The target is a DUF1488 family protein from Caballeronia.

Target sequence: MSADQRGVTFVLASKYGSVECTILRATLEACFWLPPNADDAKTLKIFHDGADRIQAIALRKLLAHPAARLELTTADFLRG

Starting nanobody (VHH), numbered sequentially along the chain: QVQLVESGGGLVQAGDSLRLSCAASGRTSSTYAMGWFRQALGKEREFVAVINWKTGYTYYTDSVKGRFTISRDNAKNTVYLQMNSLKPEDTAVYYCARTGDAEAVLVGSVGAYAYWGQGTQVTVSS

Structure prediction before any mutation:
Amino acid sequence: MSADQRGVTFVLASKYGSVECTILRATLEACFWLPPNADDAKTLKIFHDGADRIQAIALRKLLAHPAARLELTTADFLRG
Amino acid sequence: QVQLVESGGGLVQAGDSLRLSCAASGRTSSTYAMGWFRQALGKEREFVAVINWKTGYTYYTDSVKGRFTISRDNAKNTVYLQMNSLKPEDTAVYYCARTGDAEAVLVGSVGAYAYWGQGTQVTVSS
Repeated sequence: MSADQRGVTFVLASKYGSVECTILRATLEACFWLPPNADDAKTLKIFHDGADRIQAIALRKLLAHPAARLELTTADFLRG
Repeated sequence: QVQLVESGGGLVQAGDSLRLSCAASGRTSSTYAMGWFRQALGKEREFVAVINWKTGYTYYTDSVKGRFTISRDNAKNTVYLQMNSLKPEDTAVYYCARTGDAEAVLVGSVGAYAYWGQGTQVTVSS
């Protein structure tokens, strides 16, 4: 997985297949308390601290909208 | 308990090839991903490659794409890492890892893998 200005890109593996996901920086800021202008190391720390929730939401989105790539937005995290 | 045993490491010269093997024993019914991580001296363990056990899907870190190939032999419960065009910066201890019972995992996260091997040293001299 890697961090850049867009967000954190990772691969989710499951018994249903594997998909490349990106959780947007804006999503990390709004839903995971990422400070504005955080460097890549801080961004990855925030991502890892929230990994269980991110993983669950990514799997839910994959099952509802099968795709080769997924983008996780704030809308995906509104209920929790 | 699941056990993972790596083999195939060694000392080679830049440009050489090397093939690592990871034999898994124990329960396989929940396994859907196995992969390789590596750790250079003084650095953190980093993701190298993963294969989805059921589908054959592979994914690689950027620095090894085109040079390394992960493959599997389901009958032997074994994964392989073919490493071509080796560079000194590939020098590291290589660890095999396997998912546990989670329905889905983040393939590049060390914490996503329930089972780890002891590691095999790969040293690439210039």

All structures and effects described here come from computation, and none was measured by experiment.

## Variant 1: N52R and G108R

N52R in CDR2 and G108R in CDR3 together are predicted to destabilize the complex. In the starting binder, Asn52 hydrogen-bonds to the backbone of target Ser14, and Gly108 just grazes target Met1. With the arginines in place, no reliable binding mode emerges. Long, charged side chains may be hard to accommodate here, but neither can be blamed alone. The starting design remains the incumbent, the best design so far.

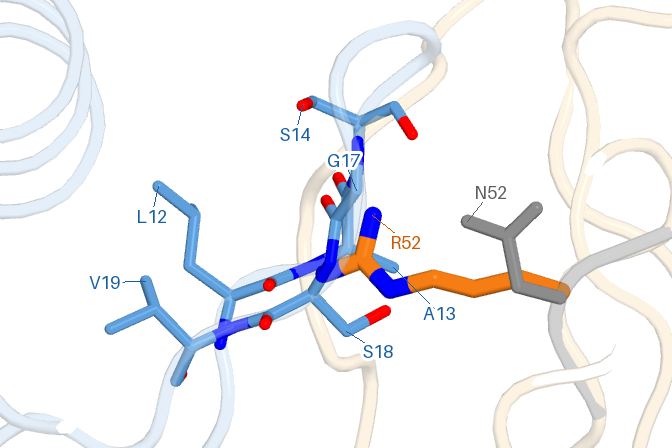
N52R, with the variant laid onto the earlier pose near target Ala13, Ser14 and Ser18; the old side chain is gray, the new one orange and the target's residues blue. Throughout, dashed lines are the polar contacts of just the one model drawn; the text counts only contacts that most of the models share.

## Variant 2: N52F and L106I

The predicted effect of N52F with L106I is strongly positive. Phe52 gives up the hydrogen bond and lies against Ala13 and Ser14 on a target strand. In CDR3, Ile106 keeps the leucine's contacts with target Phe10, Phe47 and Gln55, including a backbone hydrogen bond to Gln55, and adds Ala51 and Ile54 on the target helix. Binder Tyr57 and Tyr59 settle against target Ser18, while binder Tyr32 lets go of the target. Better burial of nonpolar surface is a plausible explanation, though the two contributions cannot be separated. Both changes are carried forward.

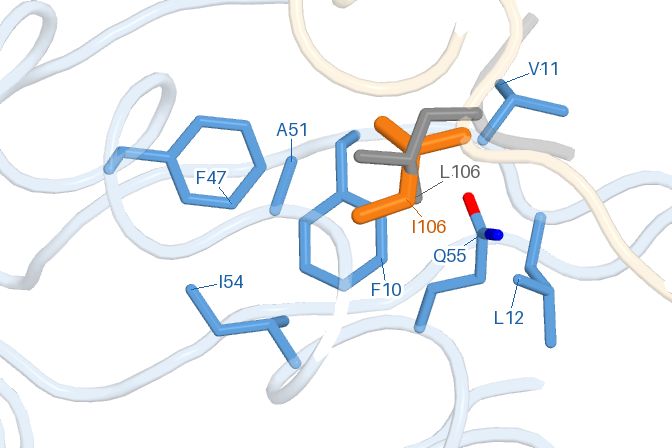
L106I among target Phe10, Phe47, Ala51, Ile54 and Gln55.

## Variant 3: A102S and E103D

Two CDR3 changes, A102S and E103D, are predicted to be helpful. Ser102 hydrogen-bonds to target Gln55, which the alanine only brushed. Glu103 was loosely placed, whereas the shorter Asp103 forms a salt bridge and a backbone-to-backbone hydrogen bond with Lys15 in a target loop. Binder Phe52, Thr55 and Tyr57 also engage Lys15, so the gain may reflect a better fit around this whole loop. This variant becomes the incumbent.

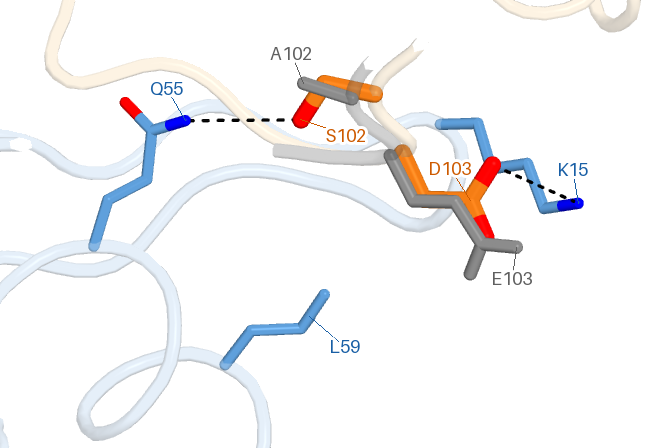
E103D and A102S with target Lys15, Gln55 and Leu59.

## Variant 4: A112L

On its own, A112L in CDR3 is predicted to stabilize the complex. The alanine hardly reached target Gln55, but leucine spans Ala51, Asp52 and Gln55 on the helix. Binder Tyr57 also gains packing against target Ser18. The hydrogen bond from binder Ser102 disappears, which suggests that it matters less than covering the helix. Leu112 is kept.

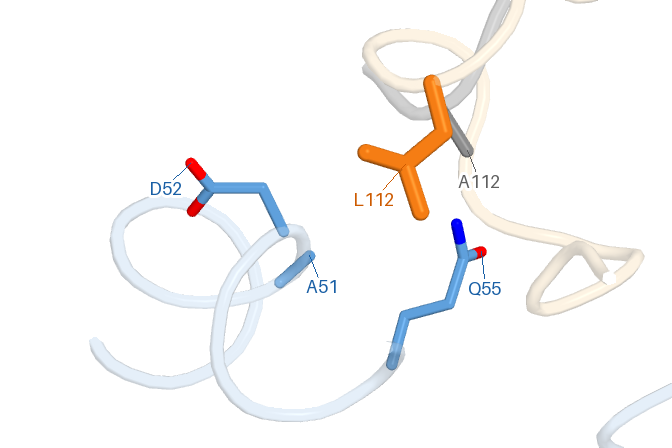
A112L beside target Ala51, Asp52 and Gln55.

## Variant 5: Y59L and L112G

Combining Y59L in CDR2 with L112G has a large negative predicted effect. Tyr59 rested on target Val11 and Ser18, and leucine makes only glancing contact in that area. Gly112 has no side chain to cover the helix. Binder Phe52, Thr55 and Tyr57 also lose contacts with target Lys15. Removing bulk from both flanks probably loosens the interface, and the incumbent stands.

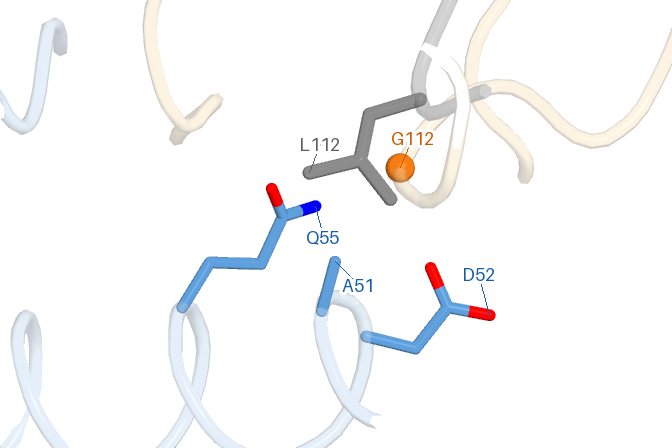
L112G with target Ala51, Asp52 and Gln55.

## Variant 6: D103G and S109A

D103G with S109A is predicted to be harmless, though no improvement. Gly103 loses the salt bridge and backbone hydrogen bond to target Lys15. In CDR3, Ala109 skims target Met1, His48 and Ala51 just as the serine did. The contacts do not explain why the loss costs so little, but the salt bridge is evidently dispensable in this combination. Neither change is adopted.

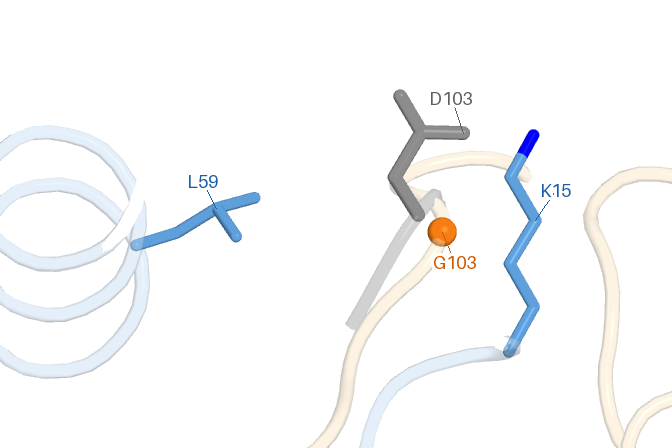
D103G near target Lys15 and Leu59.

## Variant 7: D103G and L112S

Paired with L112S, D103G is predicted to be very harmful. The nanobody adopts a different pose, with Gly103 near target Thr9 instead of Lys15, and Ser112 near target Leu44 instead of Ala51, Asp52 and Gln55. Since Gly103 was tolerated in variant 6, suspicion falls on the loss of Leu112, alone or together with that of Asp103. The incumbent is retained.

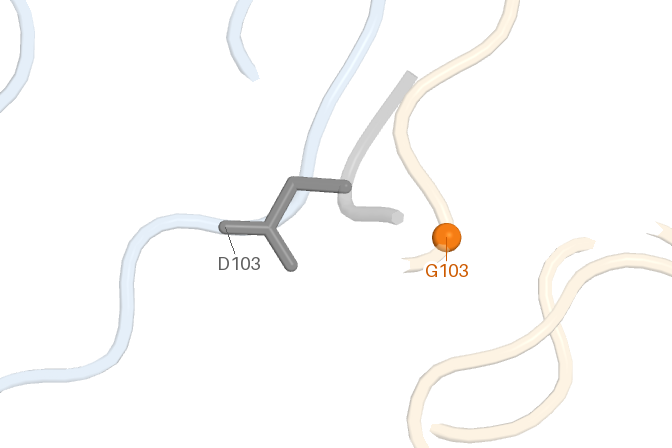
D103G, with the old binder laid onto the new pose and no target residue close enough to be drawn.

## Variant 8: I106F

The single change I106F is predicted to destabilize the complex severely. Phenylalanine preserves the isoleucine's contacts with target Phe10, Phe47, Ile54 and Gln55 and reaches further, to Leu12 and Ala58. Meanwhile binder Tyr57 loses packing against target Ser18. The ring may be too bulky for this hydrophobic pocket between strand and helix, so that touching more residues comes with a poorer fit. Ile106 stays.

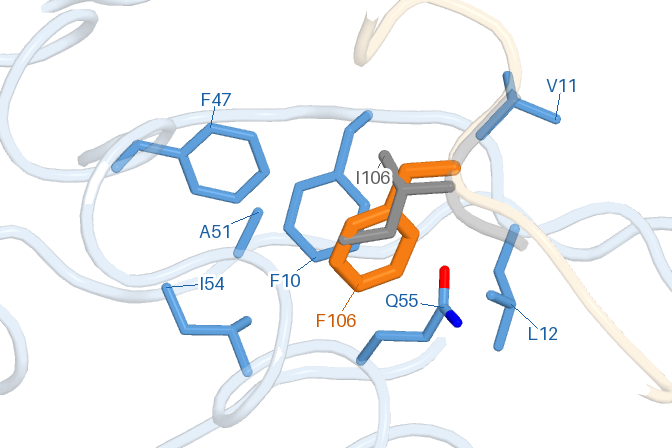
I106F among target Phe10, Leu12, Phe47, Ile54 and Gln55.

## Variant 9: D103S and L112I

For D103S with L112I, the predicted effect is strongly negative. The pose shifts: Ser103 leaves target Lys15 and lies loosely by Thr9, Phe10, Val11 and His48, while Ile112 rests against target Leu44. Isoleucine branches closer to the backbone than leucine and may not cover the helix in the same way, but the accompanying loss of Asp103 clouds that reading. The variant is dropped.

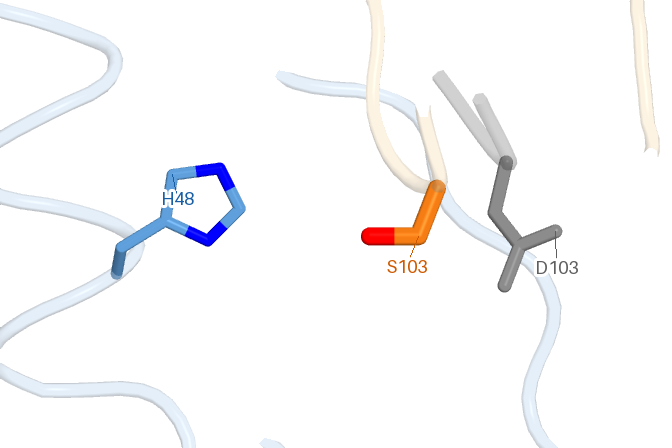
D103S near target His48, with the old binder laid onto the new pose.

## Variant 10: I106V

I106V is predicted to be harmful. Valine still meets target Phe10, Phe47 and Gln55 and keeps the backbone hydrogen bond, but it no longer reaches Ile54. Being one carbon smaller, it probably leaves the pocket underfilled. Taken with the phenylalanine result, this points to a narrow size preference, and the incumbent keeps its isoleucine.

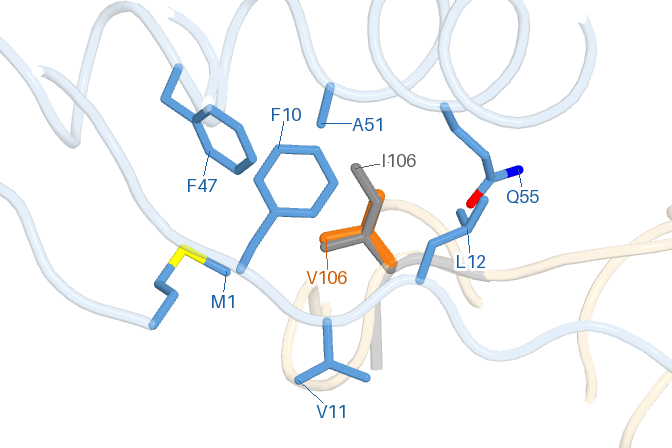
I106V with target Phe10, Phe47, Ala51 and Gln55.

## Variant 11: D103K

Reversing a charge with D103K is predicted to destabilize the complex greatly. The interactions with target Lys15 vanish, and in an altered pose Lys103 makes only faint contact with target Thr9, Phe10 and Val11. Repulsion between the two lysines in the original arrangement is a likely cause. Glycine was tolerated here in one pairing, so a positive charge seems more costly than simply having none. Asp103 is retained.

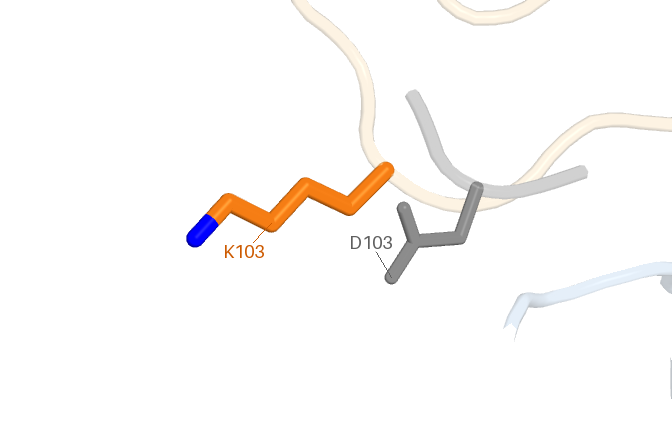
D103K, with the old binder laid onto the new pose and no target residue near enough to be shown.

## Variant 12: Y57S and S109A

The predicted effect of Y57S with S109A is about neutral. Tyr57 lay along target Lys15, Gly17 and Ser18 and hydrogen-bonded to Ser18. Serine gives up Gly17 and Ser18 but stays against Lys15 and finds a hydrogen bond to the backbone of target Ser14, which may compensate. Ala109 again remains at the fringe. The incumbent is unchanged.

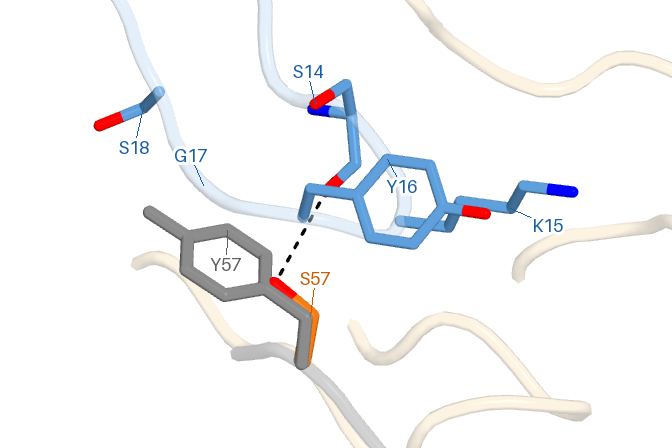
Y57S beside target Ser14, Lys15, Gly17 and Ser18.

## Variant 13: Y57I and S109G

Y57I and S109G together are predicted to be very harmful. Ile57 retains contact with target Lys15, but unlike tyrosine or serine its side chain cannot hydrogen-bond. Gly109 only brushes target Met1. Binder Thr55 also loses its hydrogen bond to the Lys15 backbone, and binder Val107 its packing against target Ala13. Position 57 may need a hydroxyl, although glycine could also make CDR3 too flexible. Both changes are discarded.

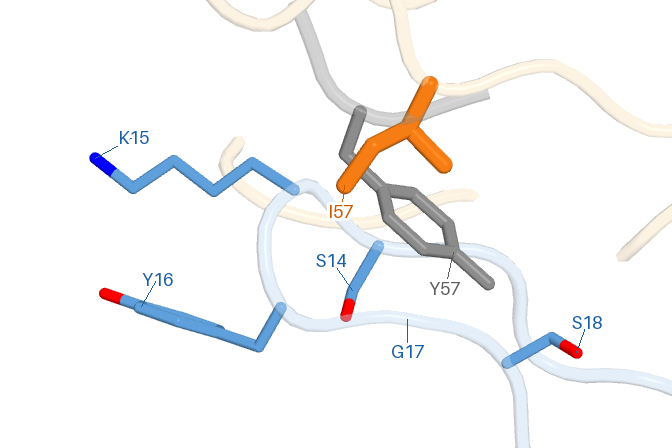
Y57I beside target Lys15, Gly17 and Ser18.

## Variant 14: S102D and A104N

A large destabilization is predicted for S102D with A104N in CDR3. Ser102 was only marginally engaged, and aspartate finds no lasting partner. Ala104 nestled against target Leu12, Ser14 and Leu59, with its backbone hydrogen-bonded to Gln55; asparagine keeps only the Ser14 contact. Binder Tyr57 also loses packing against target Ser18. A larger, polar group probably suits this leucine-lined spot poorly, though Asp102 may contribute. The incumbent stands.

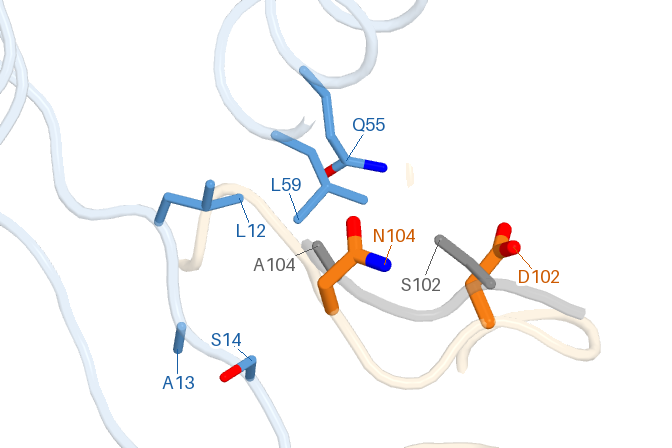
A104N and S102D with target Leu12, Ser14, Gln55 and Leu59.

## Variant 15: V105Y and G108F

Introducing two aromatics into CDR3, V105Y and G108F, has a strongly negative predicted effect. In the incumbent, binder Val105 and Val107 pair backbone to backbone with target Ala13 and Val11, like an added strand. The variant yields no dependable pose, so the rings may disrupt this pairing. Both variants that enlarge Gly108 lose a defined pose, but neither isolates it. These changes are not kept.

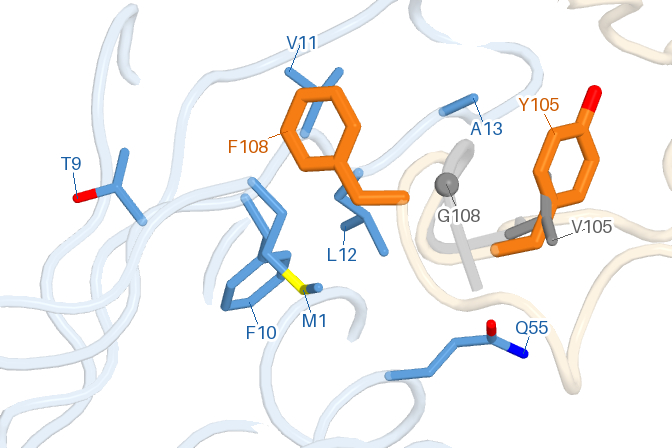
V105Y and G108F near target Met1, Val11 and Ala13.

## Variant 16: F52L

F52L is predicted to destabilize the complex. The phenyl ring covered target Ala13, Ser14 and Lys15, whereas leucine reaches only Ser14. Binder Thr55, Tyr57 and Asp103 all lose interactions with Lys15, and the return of the hydrogen bond from binder Ser102 to target Gln55 does not make up the difference. Broad coverage by residue 52 seems to matter, so Phe52 stays.

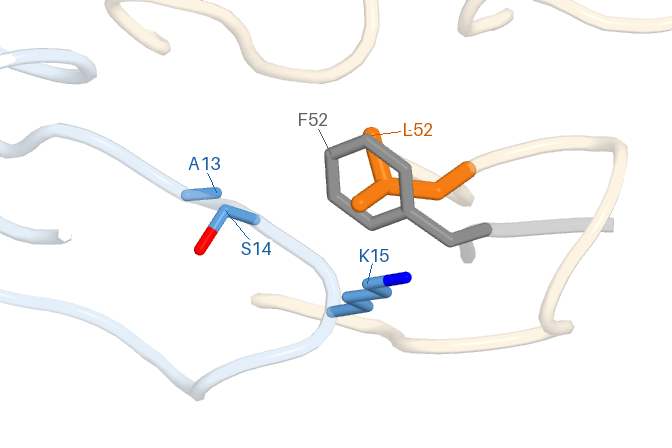
F52L against target Ala13, Ser14 and Lys15.

## Variant 17: F52I and S109Q

F52I with S109Q is predicted to leave stability about where it was. Ile52 keeps contact with target Ala13, Ser14 and Lys15, although binder Thr55, Tyr57 and Asp103 lose the same Lys15 interactions as with leucine. Gln109 reaches further than serine, resting against target Met1, His48 and Ala51 and hydrogen-bonding to His48. That gain may offset the losses, but neither change is tested alone. The incumbent holds.

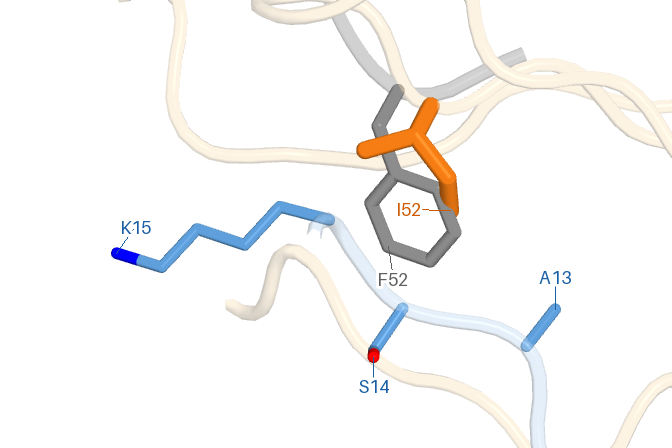
F52I against target Ala13, Ser14 and Lys15.

## What the target wants

The best design overall is variant 4, which carries N52F, A102S, E103D, L106I and A112L and is predicted to bind far better than the start, with a confidently modelled interface.

Final sequence: QVQLVESGGGLVQAGDSLRLSCAASGRTSSTYAMGWFRQALGKEREFVAVIFWKTGYTYYTDSVKGRFTISRDNAKNTVYLQMNSLKPEDTAVYYCARTGDSDAVIVGSVGLYAYWGQGTQVTVSS

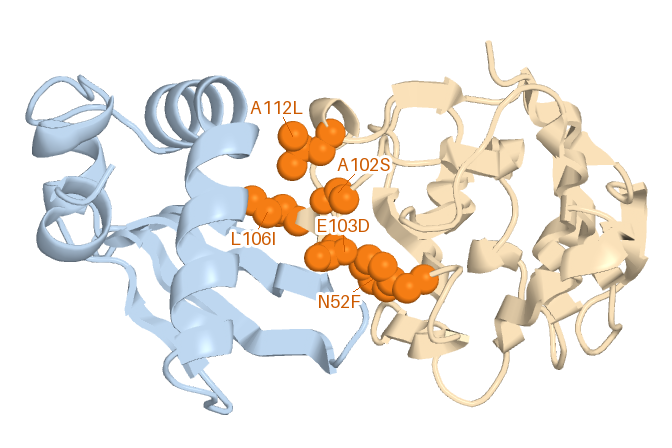
The whole final complex, with the target in pale blue, the binder in pale orange and the side chains that differ from the start as orange spheres.

The predictions favor a CDR3 that pairs with the target strand through the backbones of Val105 and Val107, with a small Ala104 beside target Leu12 and Leu59. They favor isoleucine at binder position 106 for the pocket formed by target Phe10, Phe47 and Ile54, where valine appears too small and phenylalanine too large. Leucine at binder position 112 is preferred for covering the helix at Ala51, Asp52 and Gln55.

In CDR2, the predictions favor a hydrophobic residue 52 that spans target Ala13 to Lys15, with phenylalanine best supported, a hydroxyl-bearing residue 57, and tyrosine at 59, though the evidence for the last two comes from paired changes. Aspartate at binder position 103 complements target Lys15 but is not always required, and peripheral position 109 accepts alanine or glutamine in the pairings tried.

The clearest things to avoid are a positive charge at binder position 103 and a mis-sized side chain at 106. Paired changes also argue against shrinking Leu112 or adding bulk at 104, 105 and 108.